The surface this nanobody covered in the models lay along a strand near the C-terminus of its target, a STAS domain-containing protein from Streptosporangiales, and spread onto neighbouring strands, a helix and a loop. It offered exposed backbone, hydrophobic side chains and several acidic groups.

The target sequence was: MTQPTPDPAAPAAGLRVEPLIGRTGFQATGEVNAVNRSMWESALDASVAAAGSGALAGPVVHLDLSELTRVDAGGAAAVAASAGRLGPDGRIVLHSPPPHLPRILDVLWPRVPGIEVEP

The starting nanobody was: QGQLVESGGGLVQPGGSLRLSCADAGSSFSLYALAWYRQAPGKERELVARIESDGSTNYADFVKGRFTISRDNAKSTLYLQMNSLKPEDTAMYYCARIEDLGSIRILYWGQGTRVTVSA

Computed backbone of the complex, before any changes:
Amino acid sequence: MTQPTPDPAAPAAGLRVEPLIGRTGFQATGEVNAVNRSMWESALDASVAAAGSGALAGPVVHLDLSELTRVDAGGAAAVAASAGRLGPDGRIVLHSPPPHLPRILDVLWPRVPGIEVEP
Amino acid sequence: QGQLVESGGGLVQPGGSLRLSCADAGSSFSLYALAWYRQAPGKERELVARIESDGSTNYADFVKGRFTISRDNAKSTLYLQMNSLKPEDTAMYYCARIEDLGSIRILYWGQGTRVTVSA
């Protein structure tokens, strides 16, 4: 008997994450919603942990969001929380995010430092 | 190519000077905050200096006293005068246009110009 494997293409998941090569962080494909929130949060948690504190310039996490079409408010909250956990010298760099994500972050978390966008 | 084109990089001895330029073909140059960032091999990009649309400036701690950022809105050109160069200043230097959305920093990059400081 085999255990079911996660199916990143399944409609209920709707999200696929893949670690980046050469940089701390991941690429996300699909959308972030309540059904797949834990997958999104786990990828962020792992990235924050992997960023470490070994560099004097502070930790950096990169998110390639070029294939991500949507992020709900809960998904945005996870990004804000992750930025906070990196500390005052830390940064999360959002590469090509869906345009509504920076807007949600600005409206709901306007005081969280360290979020950068590369459109 | 992009809207930002850097020039002025090169090979220089420790203690030497270079002046970097960044031409912006965009029509709204005077409205934007602008910055120089750098990326040394194997490291993340880091802010070097930022200049606001009103001319006020901010420098990274490692740069104070050695580099001067300036802008010429009539020529749509950003400058970085680098004096007393050290080997640790060896990096690709990038011009950036910055649009702030509350606490979110949106960055548009040039292609970079290389600065090498070696004996």

All structures were computer-generated, and every effect on binding was predicted from them rather than measured. Residues are numbered sequentially along each chain, without an antibody numbering scheme.

At the start, binder R105 and L107 in CDR3 paired backbone to backbone with the target strand at I115 and V117. Binder I104 lay against target L105, D106 and I115, while binder I106 and Y108 met target P119. From the framework, E44, R45 and W109 hydrogen-bonded to target H62, R91 and E118, respectively. Each candidate was made from the best design so far, called the parent sequence, and compared with it.

The edit S56G improved predicted affinity over the parent sequence. Neither serine nor glycine at this CDR2 position made lasting contact with the target, so the contacts did not explain the gain. G56 was carried forward.

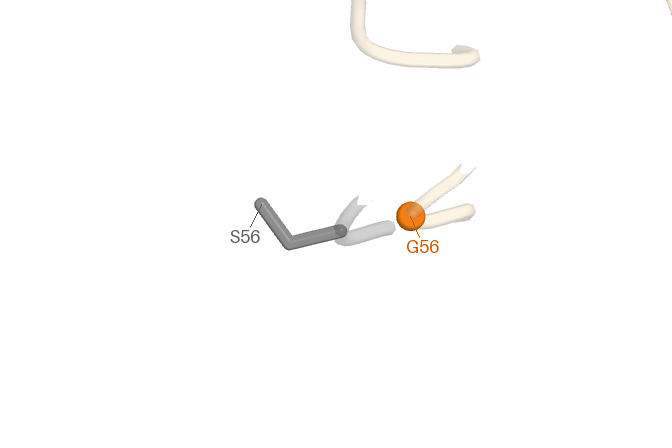
S56G is shown with no target residue near enough to draw, in the close-up colours of gray for old side chains, orange for new and blue for the target. Dashes in these pictures mark polar contacts in a single prediction; some don't hold up in repeat predictions, and the text doesn't count them.

The binder was altered by Y32D and S103T, and its predicted grip loosened greatly. Y32 in CDR1 had made no steady contact, while S103 in CDR3 had hydrogen-bonded to the backbone of target P110 and V112. The candidate could not be placed reliably on the target, leaving the cause unclear, and both edits were dropped.

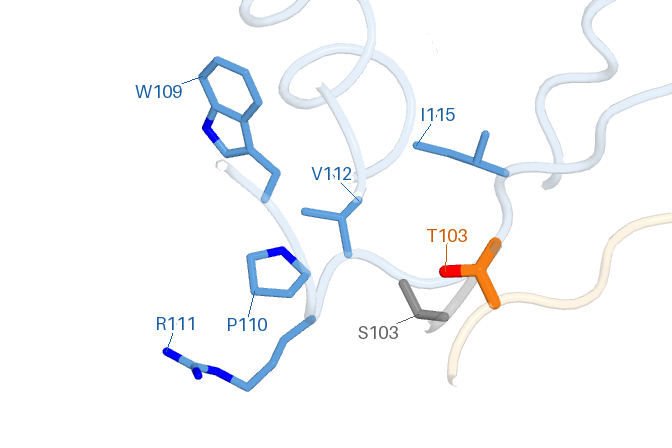
S103T is laid onto the earlier pose beside target W109, P110, R111, V112 and I115.

With G102R and Y108Q in CDR3, the modelled association deteriorated sharply. Binder G102 had only grazed target D106, and Y108 had rested on target P119. No dependable binding arrangement emerged. Aromatic rings stack well on proline, so losing the tyrosine may have mattered, as may losing glycine's backbone freedom.

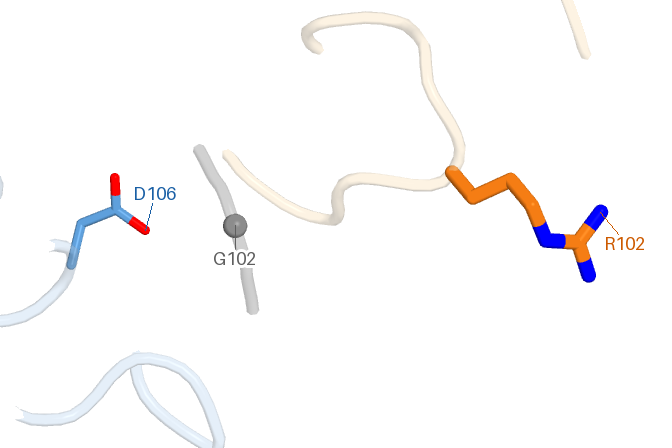
G102R is laid onto the earlier pose beside target D106.

Following L101R and L107R, the target was predicted to be bound far more weakly than by the parent sequence. Binder L101 had lain against target P102 and D106, and L107 against target E116. Arginines might look like natural partners for those acids, yet the complex had no convincing geometry. The leucines' nonpolar packing may have been worth more than added charge.

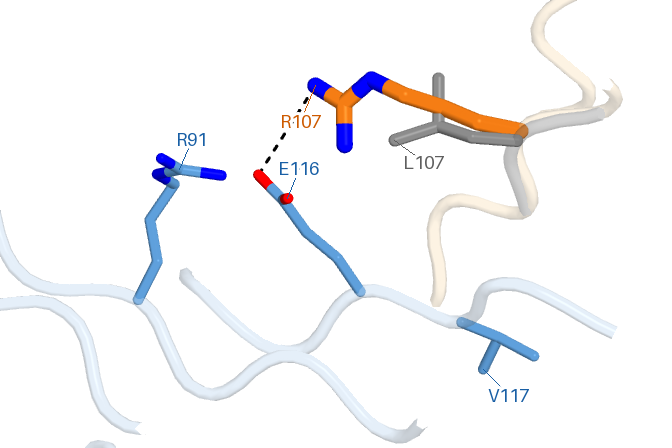
L107R is shown with target R91, E116 and V117.

Predicted affinity diminished with I104V and R105Q. Glutamine preserved the backbone bonds to target I115 and V117, while the shorter valine lost target P102 and picked up V117. Nearby, binder L101 also left target P102, and binder S103 moved its hydrogen bonding from target P110 and V112 to target W109. The loop appeared to have settled differently, and the parent sequence stayed.

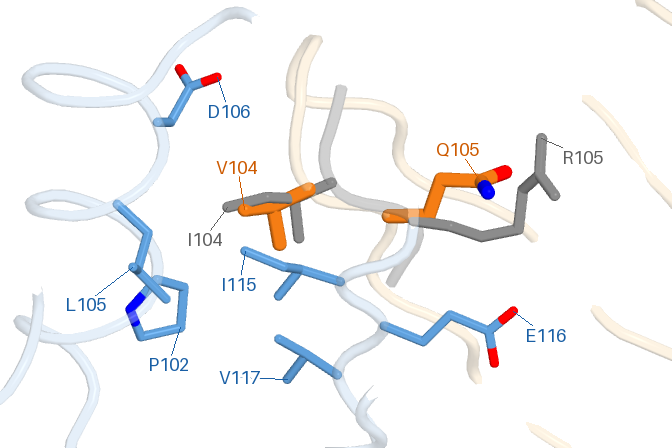
I104V and R105Q are shown with target P102, L105, D106, I115, E116 and V117.

The edits G102N, S103I, I104W and Y108A left the binder with a much looser predicted grip. They replaced the glycine near target D106, the hydroxyl bonded to the target loop and the ring on target P119. Tryptophan may also have been too bulky for the space I104 had filled between the target's helix and strand. Without a reliable model of the complex, these possibilities remained open.

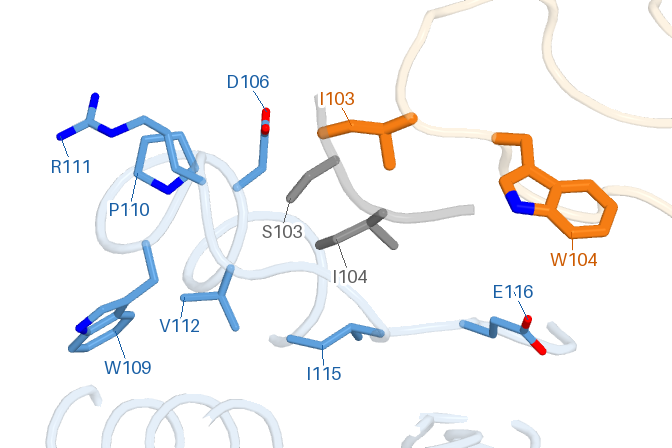
I104W and S103I are laid onto the earlier pose near target D106, P110, V112 and I115.

With S53A, D100R, S103T and L107F, the computed association improved. Binder positions 53 in CDR2 and 100 in CDR3 had no steady target partner before or after. T103 kept a hydrogen bond to the backbone of target P110, though not V112. F107, like leucine, lay against target E116 and paired with the V117 backbone.

These conservative interface edits preserved a hydroxyl and a hydrophobic face, but none of the four edits could be credited alone. All were carried forward. Threonine's acceptance here also suggested that Y32D had been the trouble in the earlier pair.

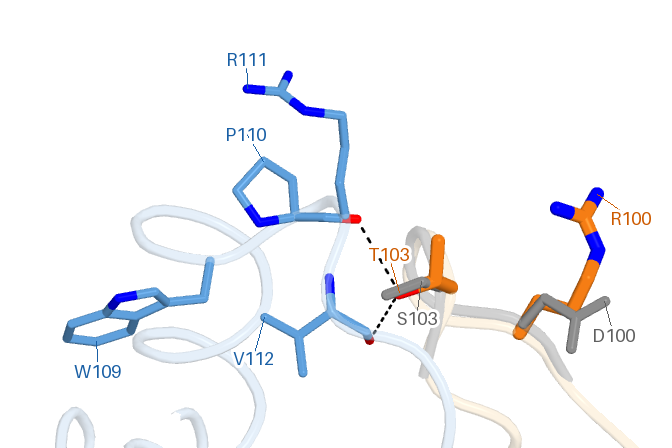
S103T and D100R are shown with target W109, P110, R111 and V112.

After S28G, the target was expected to be bound about as well as by the parent sequence. This CDR1 position formed no persistent contact with either residue in place, and the edit was not kept.

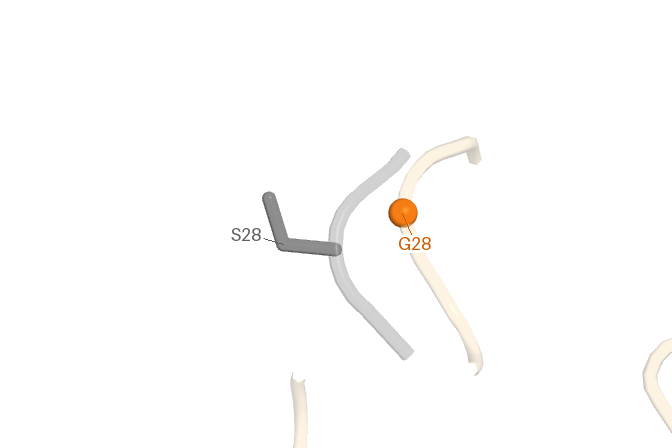
S28G is shown with no target residue close enough to draw.

Predicted affinity was roughly retained with T103V and R105M. Valine gave up the hydrogen bond to target P110 and merely brushed the target. Methionine exchanged arginine's salt bridge to target E116 for packing on that residue, keeping the backbone bond to V117. Neither polar side-chain interaction therefore seemed indispensable, but the parent sequence remained unchanged.

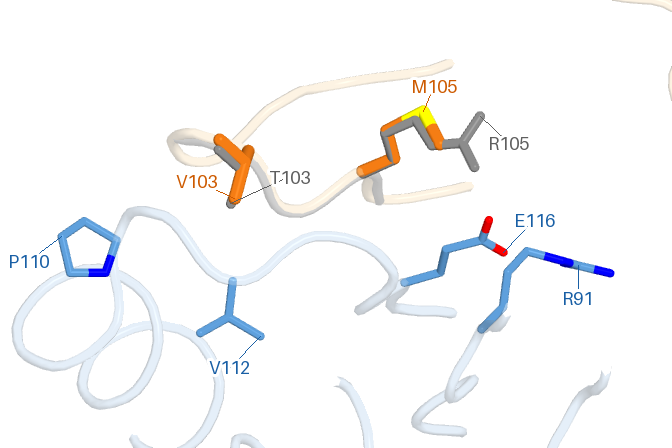
R105M and T103V are shown with target R91, P110, V112 and E116.

The binder received Y32N and L34V, and its predicted grip tightened. Neither CDR1 position engaged the target steadily before or after. An indirect effect on the nanobody's own structure was possible, but the contacts offered no explanation. Both edits joined the parent sequence.

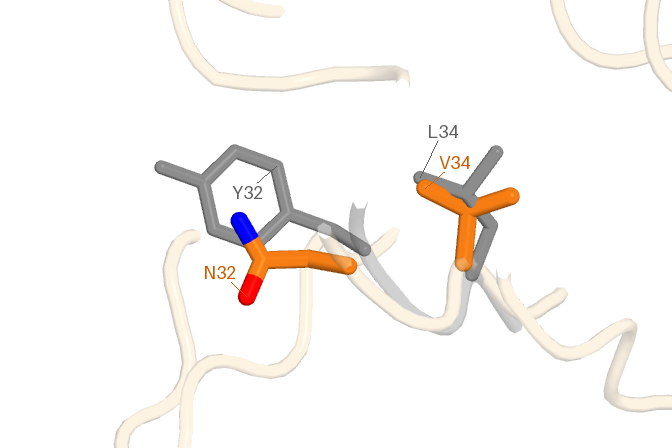
Y32N and L34V are shown with no target residue within drawing range.

With G102K, T103K, I104R and R105H, the modelled association deteriorated severely, and no trustworthy placement was found. Binder I104 had nestled among target P102, L105, D106 and I115, a largely nonpolar setting where burying arginine would probably be costly. The edits also removed the flexible glycine, the threonine hydroxyl and the arginine that had paired with target E116. All were discarded.

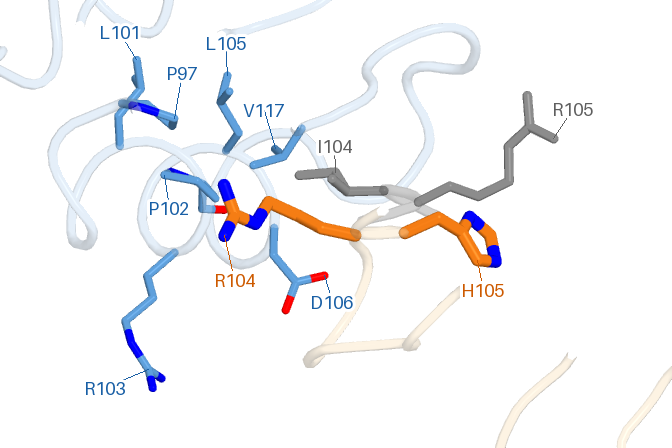
I104R and R105H are laid onto the earlier pose near target P102, L105, D106 and V117.

Following L101Q, T103W, I106V and Y108V, predicted binding was far poorer than for the parent sequence. Q101 only skimmed target P102, R103 and D106, where leucine had packed, and V108 lost target P119. W103 traded threonine's hydrogen bonds for packing on target P110 and R111 and a backbone bond to D106. V106 kept isoleucine's partners, but binder I104 shifted from target P102 toward V117. Thinner packing at both ends of the segment plausibly outweighed the new contacts.

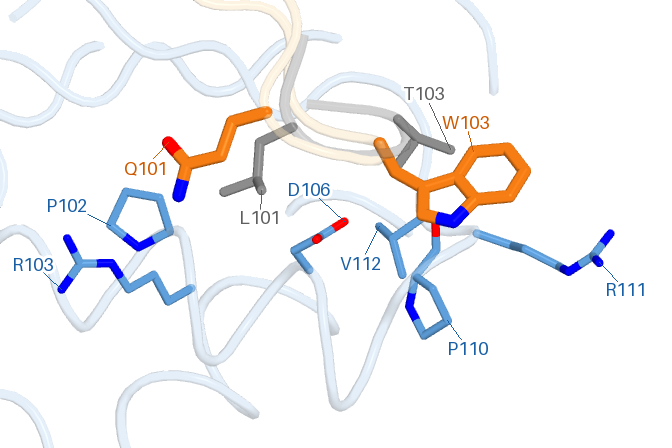
T103W and L101Q are shown with target P102, R103, D106, P110, R111 and V112.

Computed affinity fell steeply with L101F, G102R, T103V and R105N. R102 gained a salt bridge to target D106, and V103 bonded to that residue through its backbone while resting on target P110. However, threonine's hydrogen bonds were gone, F101 lost target P102, and N105 lost both the salt bridge to target E116 and the backbone bond to I115. A new charge pair was evidently no guarantee of a better interface.

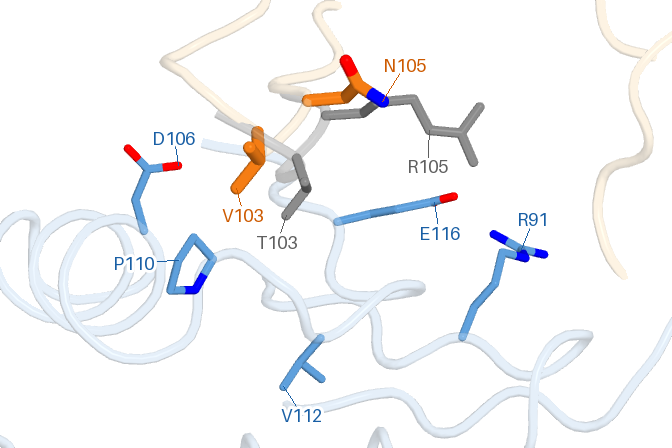
T103V and R105N are shown with target R91, D106, P110, V112 and E116.

The binder was changed by L101R, T103L, R105L and F107R, which greatly loosened its modelled grip. R101 kept only D106 on the target helix, L103 lay on target R111 and P113 in place of hydrogen bonding, and binder L105 kept the backbone pairing without the salt bridge. R107 formed its own bridge to target E116 but came close to target R91, whose like charge may have offset the benefit. Framework E44 also lost target V60 and H62.

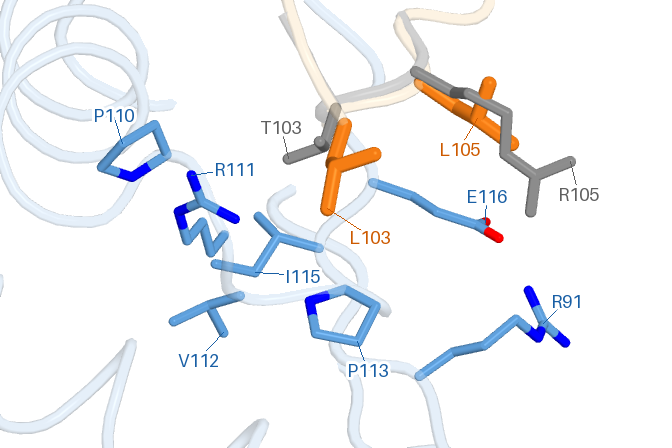
T103L and R105L are shown with target R91, R111, P113, I115 and E116.

With G102D, I104F, R105L and F107Q, the predicted association became much weaker, and the binder's position was uncertain. Judging from the parent sequence, aspartate would have sat near the like-charged target D106, and phenylalanine might have crowded the space beside target L105 and I115. The side chains that had met target E116 were replaced too, so no single cause stood out.

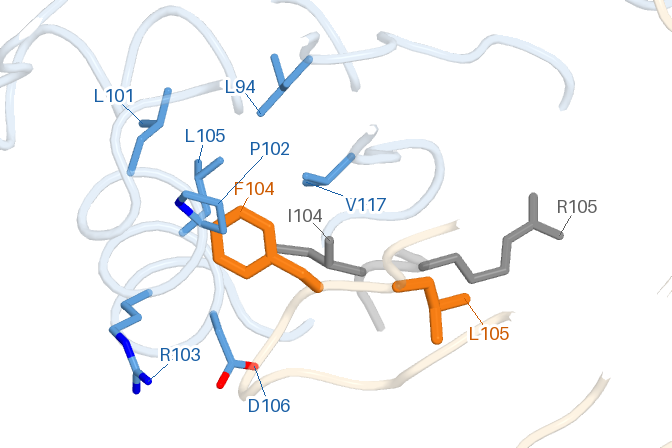
I104F and R105L are laid onto the earlier pose near target P102, L105, D106 and V117.

After T103Y, R105F, I106W and Y108I, the target was expected to be bound far less well than by the parent sequence. No credible complex was obtained. Aromatic rings replaced the threonine at the target loop, the arginine beside target E116 and the isoleucine on target V117 and P119. Their combined bulk may have obstructed strand pairing, while Y108I removed the existing ring from target P119.

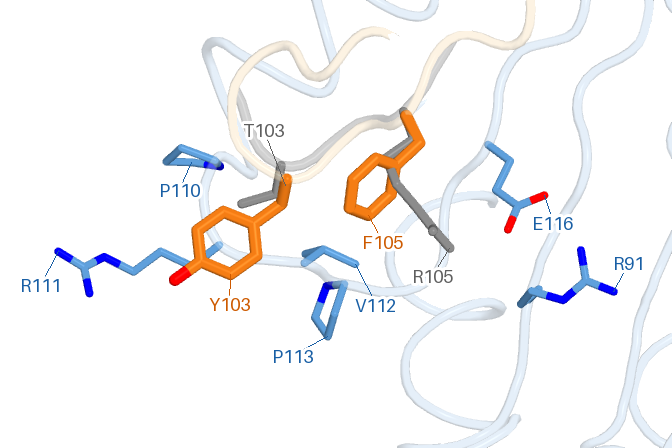
T103Y and R105F are shown with target R91, P110, R111, V112, P113 and E116.

Predicted affinity dropped far below that of the parent sequence with I104L and F107L. Position 107 returned to its starting residue and kept its contacts with target E116 and V117. L104 still touched target P102 and I115 but lost L105 and D106. Leucine and isoleucine differ only in branching, so this suggested that shape mattered at 104, although the reversion could also have contributed.

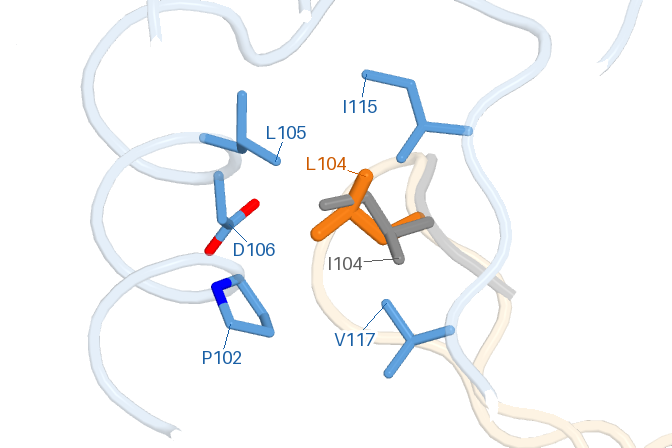
I104L is shown with target P102, L105, D106, I115 and V117.

The binder was altered by L101I and I104A, and its computed grip slackened drastically. Both original side chains had leaned on the target helix, and the candidate had no well-defined placement. Alanine probably left much of isoleucine's space empty, though the altered branching at 101 was not tested separately. Neither edit was kept.

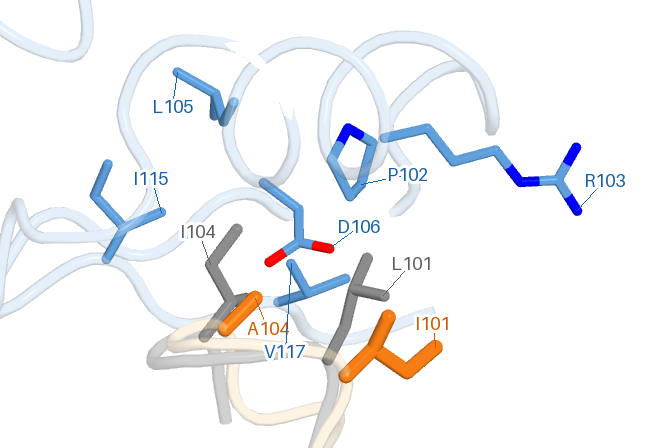
I104A and L101I are shown with target P102, R103, L105, D106, I115 and V117.

The best design overall carried Y32N, L34V, S53A, S56G, D100R, S103T and L107F, and was predicted to bind far better than the start, with a confidently modelled interface.

Its sequence was: QGQLVESGGGLVQPGGSLRLSCADAGSSFSLNAVAWYRQAPGKERELVARIEADGGTNYADFVKGRFTISRDNAKSTLYLQMNSLKPEDTAMYYCARIERLGTIRIFYWGQGTRVTVSA

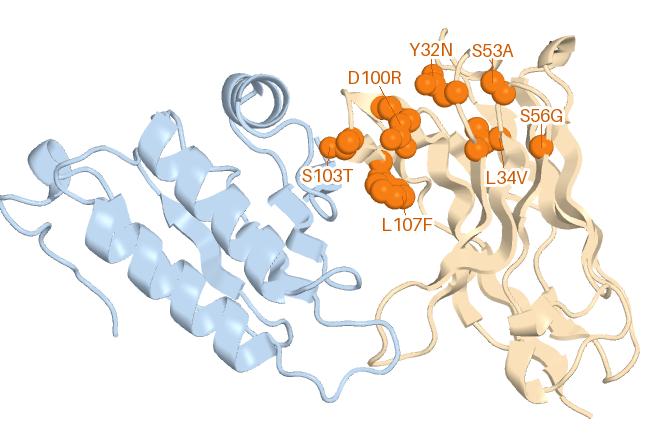
The final complex is shown with the target in pale blue, the binder in pale orange and side chains that differ from the start as orange spheres.

Taken together, the predictions favored a CDR3 that paired its backbone with target I115 and V117 through binder positions 105 and 107. They favored isoleucine at 104, between the target's helix and strand: every candidate replacing it fared worse, though always alongside other edits. Around it, they preferred L101 on the helix, a flexible G102, I106 and Y108 on target P119, and a hydrophobic residue such as phenylalanine at 107. Framework E44 and W109 extended the interface to target H62 and E118.

Binder position 103 suited a small side chain, whether serine, threonine or valine, and 105 accepted a long arginine or methionine. Candidates that put bulky residues at 103, or charges at 101, 102, 104 or 107, were consistently disfavored, even when a new salt bridge formed. The predicted gains came from candidates that preserved the chemistry of this contact segment and included edits outside the direct interface.